Interviewer: Which surface of the target does the binder cover?

Designer: The target is the Thiamine S protein from Bacteroidota. The binder, a helical minibinder of 91 residues, lies across two short helical stretches, a neighbouring loop and the C-terminal tail. Every structure and binding effect here comes from computation, not measurement.

Interviewer: The target sequence is: MATVIIPTPLRKFTDQQASVKLDAETVQAAIDRLIELYPVLAQHLLDKEGQVRAFVRIFLEDEDILALDGPNTALKSDSTLSIIPAIAGGIDL

The starting binder, our first reference, is: GPEEERAELKRLRRAILRAALKSGSAEEFKKYMRAALKKLRSPRLRETVETMLELESDDDVRTFLALFLENAAPQFPGDPEYEEVRRRVRQ

Here is the predicted structure of the unmutated complex.
């Protein structure tokens, strides 16, 4: 199972959990599963086209998925994804 | 260059706080952010502000501000505007 680290301001939408464990083969599948479990997150993480918002970044371990295969980046059974909010082009707001 | 972008980012952080302080609604917040967008030159910062303009509800803006405040905290030690926005968002 992959682990998704939830940023503190969003934990009210994940039953106060700092992380959520999911079965998913790719980053996109993990995000889809996360939204399925916690639908309110969609309005905060995704834009109108269903793409991750520009002020939200996703890291697999220590690497930004934009430097990997983006949403198609493959996950291992012990992968950790981090949702990092308010990043503007690699710069924290 | 990078120095100009860092200066723009510093101004953008302040603009976000001031937009939050002046706004009673998502629509007003976005009005101030549209004005800030006009002054930005960095394509990366412009793209980020354009995404903020897709926020629709007051709750969306409140959630964005909570995320912004968490990330920006080191930039505003003891800052009265920062602390007032933080107080409002937690209510």
């Amino acid at each position: 199972m992959a682990t998704v680290i939830i940023p503190t301001p969003l934990r009210k939408f994940t039953d106060q959990q700092a992380s959520v464990k999911l079965d998913a083969e790719t980053v996109q599948a993990a995000i889809d599963r996360l939204i399925e479990l916690y639908p309110v997150l969609a309005q905060h993480l995704l834009d109108k086209e269903g793409q991750v918002r520009a002020f939200v970044r996703i890291f697999l371990e220590d690497e930004d998925i934009l430097a990997l295969d983006g949403p198609n980046t493959a996950l291992k059974s012990d992968s950790t994804l981090s949702i990092i909010p308010a990043i503007a082009g690699g710069i924290d707001l | 260059g990078p120095e100009e972008e860092r200066a723009e980012l510093k101004r953008l952080r302040r603009a976000i706080l001031r937009a939050a302080l002046k706004s009673g609604s998502a629509e007003e917040f976005k009005k101030y952010m549209r004005a800030a967008l006009k002054k930005l030159r960095s394509p990366r910062l412009r793209e980020t502000v354009e995404t903020m303009l897709e926020l629709e509800s007051d709750d969306d803006v409140r959630t964005f501000l909570a995320l912004f405040l968490e990330n920006a905290a080191p930039q505003f030690p003891g800052d009265p505007e920062y602390e007032e926005v933080r107080r409002r968002v937690r209510q």

Each candidate is built on the reference, the best design so far. What is the effect of binder changes A36Y and L67E together?

Designer: Negative, by prediction, with no reliable pose. In the reference, binder L67 rests on target P7, P9 and P85, while A36 has no lasting contact. Burying a charge among prolines is probably costly, although A36Y may share the blame.

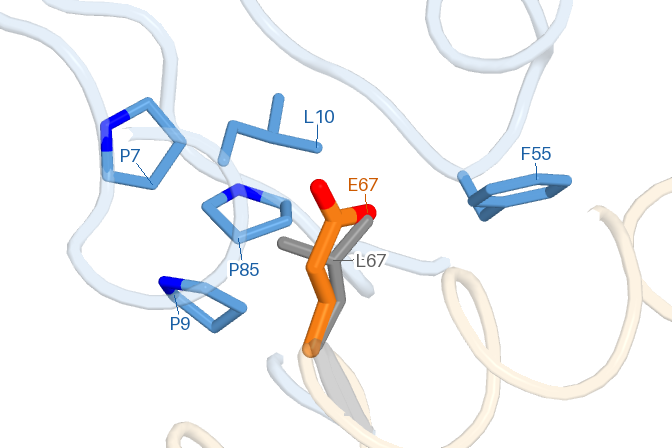
L67E is laid onto the reference pose, with the old side chain gray, the new one orange and target residues, including P7, P9 and P85, blue. These views use one predicted model apiece and draw its polar contacts as dashes; the discussion ignores those that don't recur across predictions.

Interviewer: How would binding shift if the binder took on T48I?

Designer: It would probably strengthen, the model says, so this becomes the reference. T48, in the binder's third helix, touches target A88. The pose shifts, and isoleucine meets target A54, F55 and I87, a nonpolar patch that plausibly prefers hydrocarbon to a hydroxyl. Binder R13 also gains a hydrogen bond to the target's I87 backbone.

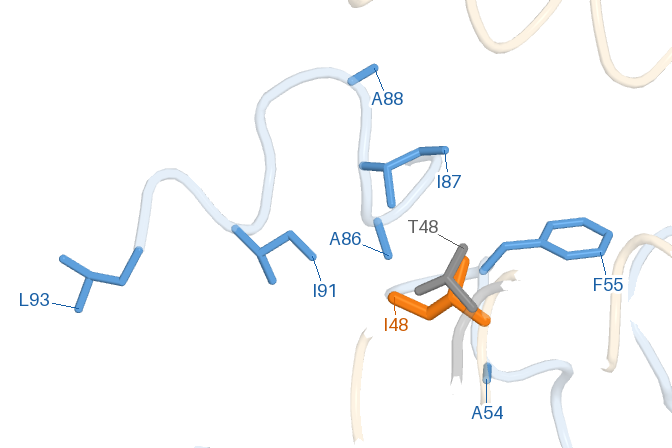
T48I is shown with target A54, F55, I87 and A88.

Interviewer: Is binding lower or higher after L45I with F64S?

Designer: Much lower, as predicted, and the pose becomes uncertain. Binder L45 only grazes target I87, whereas F64, in the fourth helix, leans on target F55. Trading that ring for a small polar group is the likelier cause, but the changes are not separated.

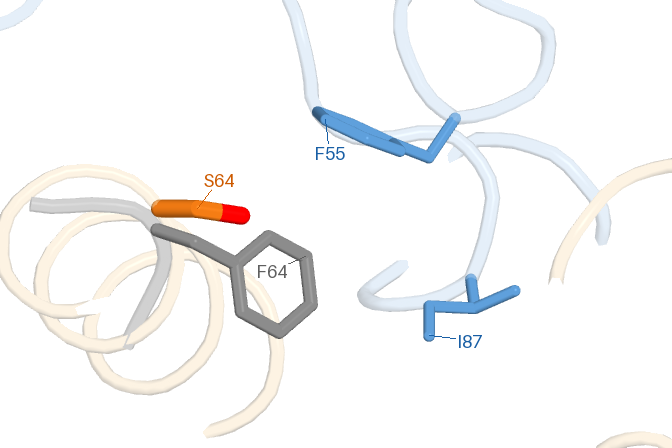
F64S is laid onto the reference pose beside target F55 and I87.

Interviewer: True or false: the E54L candidate and the reference bind about equally?

Designer: False; it is predicted to bind far worse, without a dependable pose. Binder E54, in the third helix, touches target K48 and forms a salt bridge with target R53. Leucine cannot pair with that positive charge, which may explain the loss.

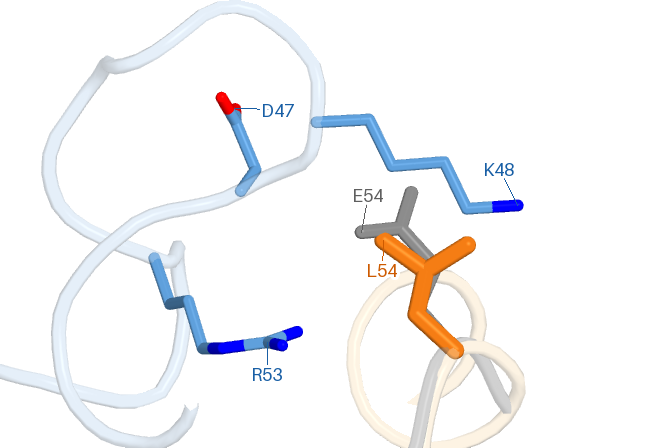
E54L is laid onto the reference pose near target D47, K48 and R53.

Interviewer: Does T51G tend to improve or spoil binding?

Designer: It greatly improves predicted binding, and joins T48I in the reference. Binder T51 presses against target R53 and F55, with a backbone hydrogen bond to R53. Glycine hardly touches them, but binder I48 now reaches target A86, binder L55 meets target F55, and binder E70 hydrogen-bonds to the target's T8 backbone. Some contacts with target A54 and K48 go. Glycine usually costs a helix stability, so I infer that removing the side chain lets the surfaces fit better.

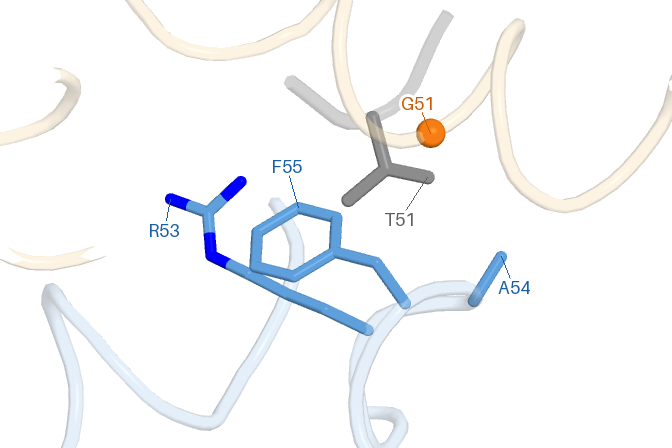
T51G is shown with target R53, A54 and F55.

Interviewer: Is R13Y harmful or helpful?

Designer: Harmful, by the model's account. Binder R13, in the first helix, hydrogen-bonds to the backbone of target I87. Tyrosine lies against I87 without that bond, and contacts elsewhere are reshuffled, with binder M52 leaving target F55. Ring packing seems a poor substitute for arginine's hold on the backbone.

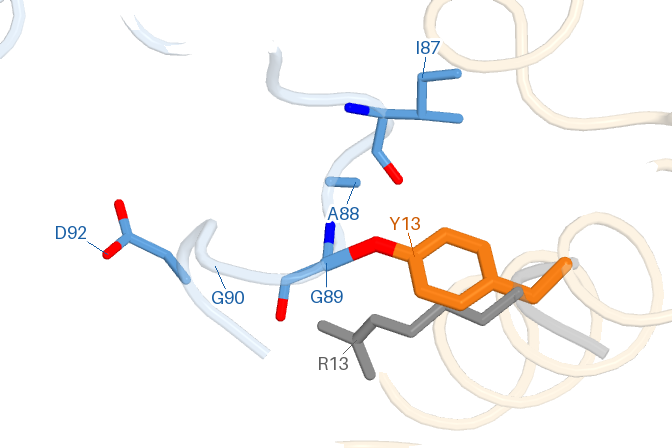
R13Y is shown with target I87, A88 and G89.

Interviewer: And the effect of R13E?

Designer: Negative, as computed. Glutamate loses the same bond and only skims target A88 and G89. It is shorter than arginine and cannot donate a hydrogen bond to a backbone carbonyl, so both replacements suggest that a long donor suits this position.

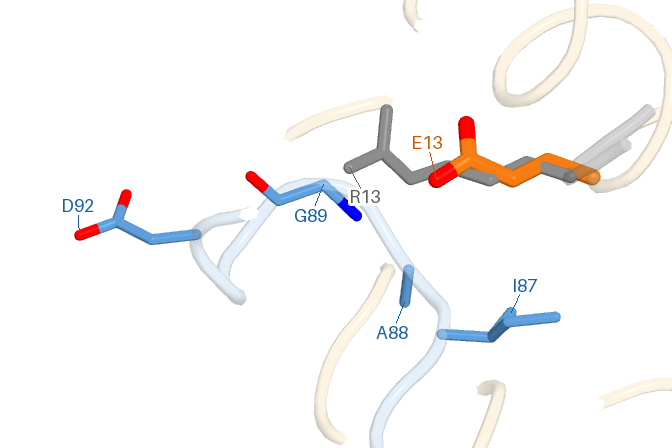
R13E is shown with target I87, A88, G89 and D92.

Interviewer: How would binding shift with R6K?

Designer: It is not expected to shift, and the reference stays. Neither arginine nor lysine at this spot in the binder's first helix keeps steady contact with the target, and the positive charge is preserved.

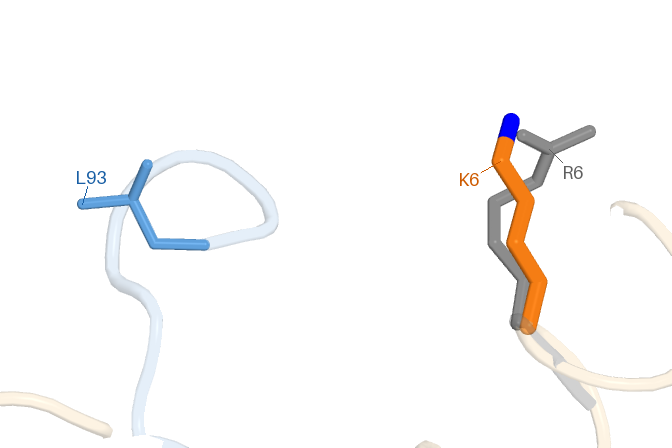
R6K is shown with target L93.

Interviewer: Is binding lower or higher after P2Y?

Designer: Neither; the prediction is essentially the same. Binder P2, at the start of the first helix, has no regular partner, and tyrosine merely brushes target I91. Even a large ring seems to add little at the margin of the interface.

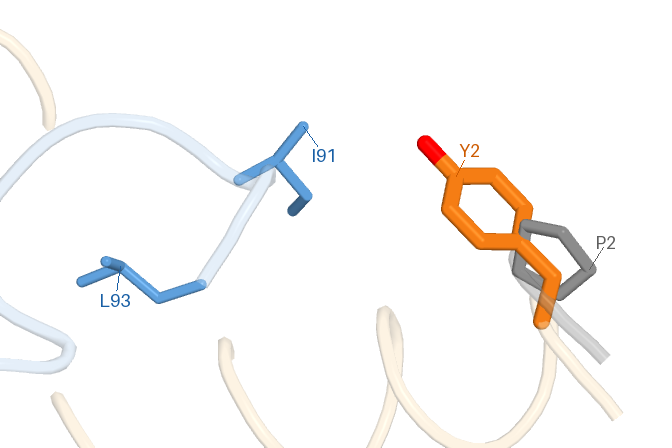
P2Y is shown with target I91 and L93.

Interviewer: Suppose I claim that the F64Y candidate and the reference bind about equally. True or false?

Designer: True, in the model, so F64 stays. Either ring sits against target F55, and the added hydroxyl brings no evident benefit. Together with the serine-bearing candidate, this suggests that the ring is what matters.

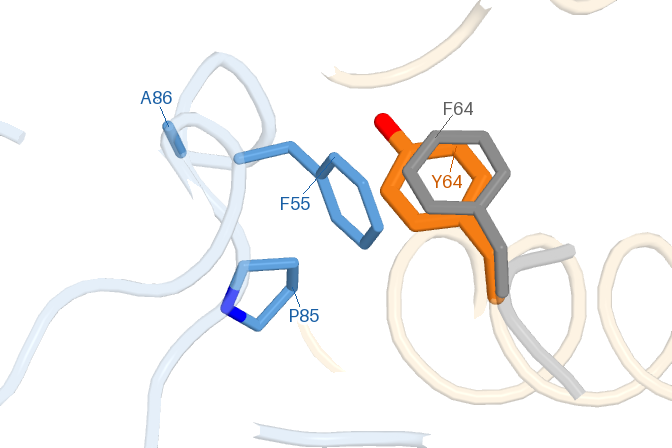
F64Y is shown with target F55, P85 and A86.

Interviewer: Does R44Y improve binding or spoil it?

Designer: It seems to do neither in the prediction, and is not kept. Binder R44, in the third helix, scarcely reaches target L93, while tyrosine settles against it. However, binder I16 and F68 lose contact with target I87, so gains and losses may cancel.

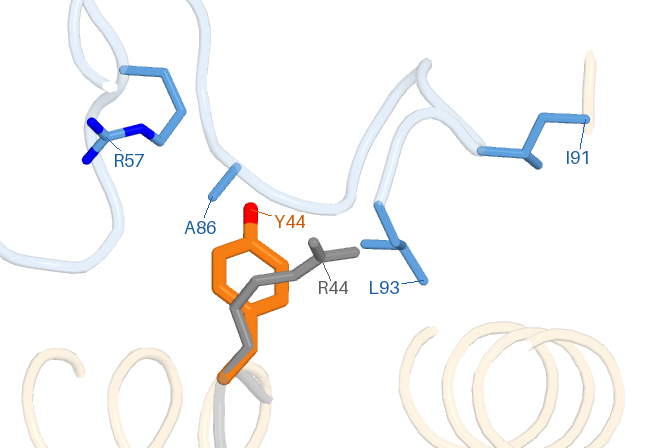
R44Y is shown with target R57, I91 and L93.

Interviewer: Are L9T and F68N together harmful or helpful?

Designer: Very harmful to computed binding. Binder L9, in the first helix, and F68, in the fourth, both cover target I87, and F68 also covers target A88. Threonine only grazes target L93, while asparagine touches target P85 and hydrogen-bonds to the A86 backbone. Binder L67 also leaves target P9. The new bond apparently cannot repay the lost nonpolar packing, though the fault cannot be assigned to one change.

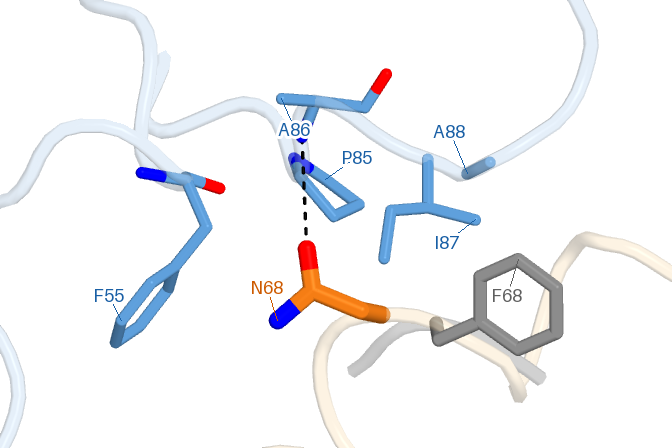
F68N is shown with target P85, A86, I87 and A88.

Interviewer: What is the effect of D60L with E70D?

Designer: Positive, by prediction, and both enter the reference. They sit in the binder's fourth helix. D60 hydrogen-bonds to target Q43, while leucine gives up that bond and lies against both Q43 and H44. Binder E70 hydrogen-bonds to target T8, while the shorter aspartate rests on target P9 instead. Broader packing and one less charge to strip of water may help, but neither change can be credited alone.

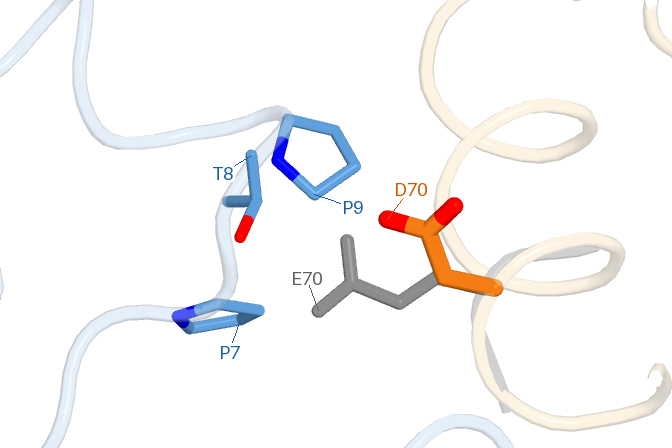
E70D is shown with target P7, T8 and P9.

Interviewer: How would binding shift with F68V?

Designer: It would likely weaken, according to the model. Binder F68 rests on target A88, whereas valine hardly reaches A88 or P85, and binder L12 loses target I87. Valine is still nonpolar, so size probably matters here, and its branched shape is also less comfortable in a helix.

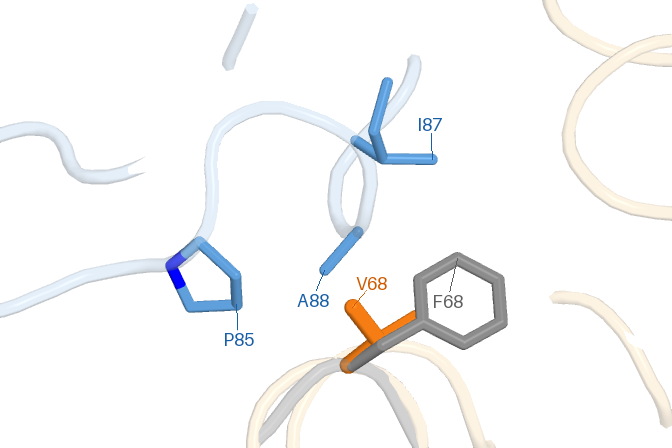
F68V is shown with target P85, I87 and A88.

Interviewer: Is binding lower or higher after E50Q with G51D?

Designer: Lower, as modelled. Binder position 50 has no lasting contact either way. Where G51 barely meets the target, aspartate forms a salt bridge with target R53 and hydrogen bonds to the A54 and F55 backbone. Those contacts look favorable and do not explain the result. As with threonine, a side chain here may hinder the overall fit, though E50Q could contribute.

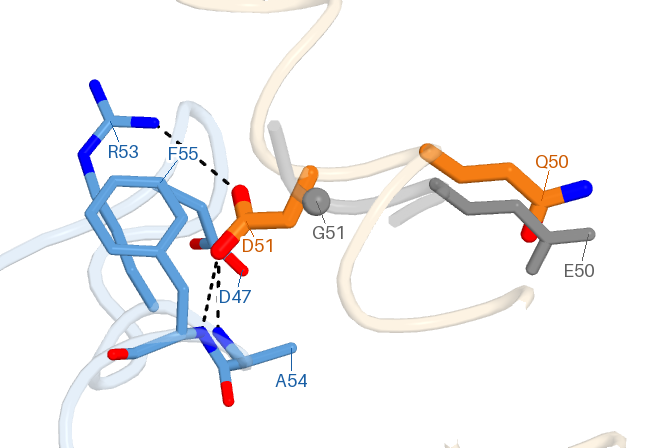
G51D and E50Q are shown with target D47, R53, A54 and F55.

Interviewer: True or false: D59T leaves binding about equal to the reference?

Designer: False; predicted binding is far worse, and no trustworthy pose emerges. Binder D59 only brushes target H44, so its contacts do not account for this. Aspartate near the start of a helix often stabilizes it, and may do so for the fourth helix, but that is conjecture.

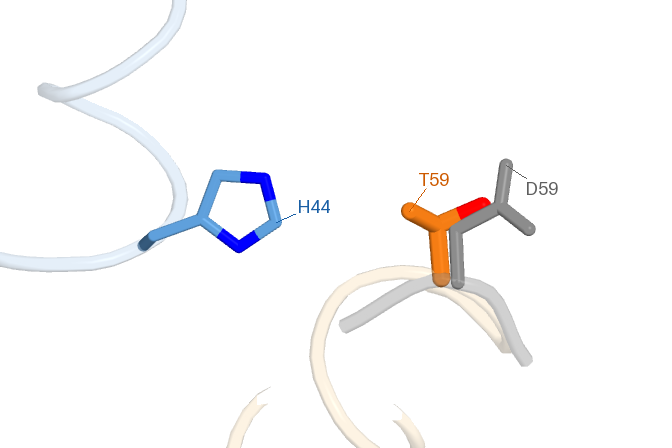
D59T is laid onto the reference pose beside target H44.

Interviewer: Do R13F and L60T together tend to improve or spoil binding?

Designer: They tend to spoil it, in the prediction. Phenylalanine lies against target I87, A88 and L93, but forfeits arginine's hydrogen bonds to the I87 and G89 backbone. Threonine, like leucine, touches target Q43 and H44. The result fits the other replacements of binder R13, although L60T may also play a part.

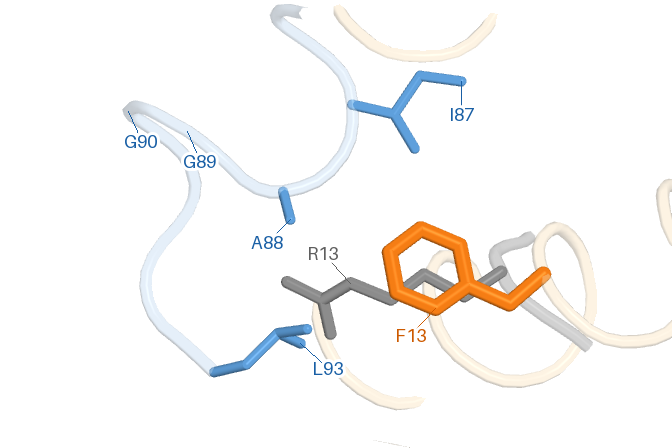
R13F is shown with target I87, A88, G89 and L93.

Interviewer: Which candidate ranks best overall?

Designer: The one carrying T48I, T51G, D60L and E70D. It is predicted to bind far better than the start, and its interface is modelled with confidence.

Its sequence is: GPEEERAELKRLRRAILRAALKSGSAEEFKKYMRAALKKLRSPRLREIVEGMLELESDDLVRTFLALFLDNAAPQFPGDPEYEEVRRRVRQ

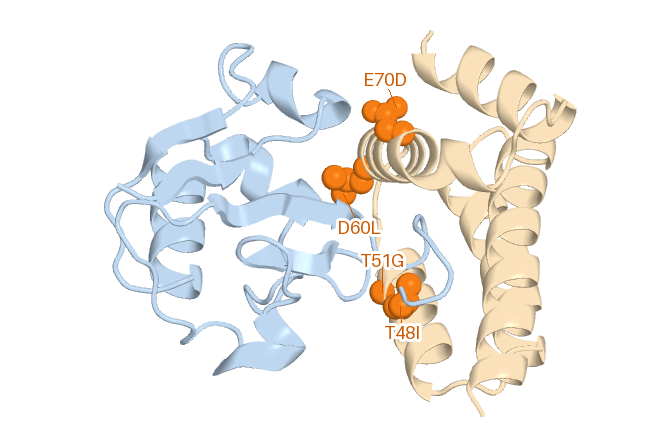
The whole final complex is shown with the target pale blue, the binder pale orange and the side chains that differ from the start as orange spheres.

Interviewer: What does this target want from a binder?

Designer: The predictions favor nonpolar cover on three patches. Target F55 takes binder I48, M52, L55 and an aromatic ring at 64. Target I87 and A88 take binder L9, L12, I16 and I48, with a large nonpolar side chain at 68. Target P7, P9 and P85 take leucine at binder position 67.

Around those patches, they favor glycine at binder position 51, where the third helix passes the target's loop, arginine at 13 to hydrogen-bond with the tail's backbone, and L60 with D70 as a pair. They also favor keeping the binder's acidic E54 and D59. They disfavor shrinking position 68 and, judging from paired changes, putting small polar or charged groups at 64 or 67. Extra contacts alone are no reason to accept a change: at binder position 51, the best predicted binding comes with no side chain at all.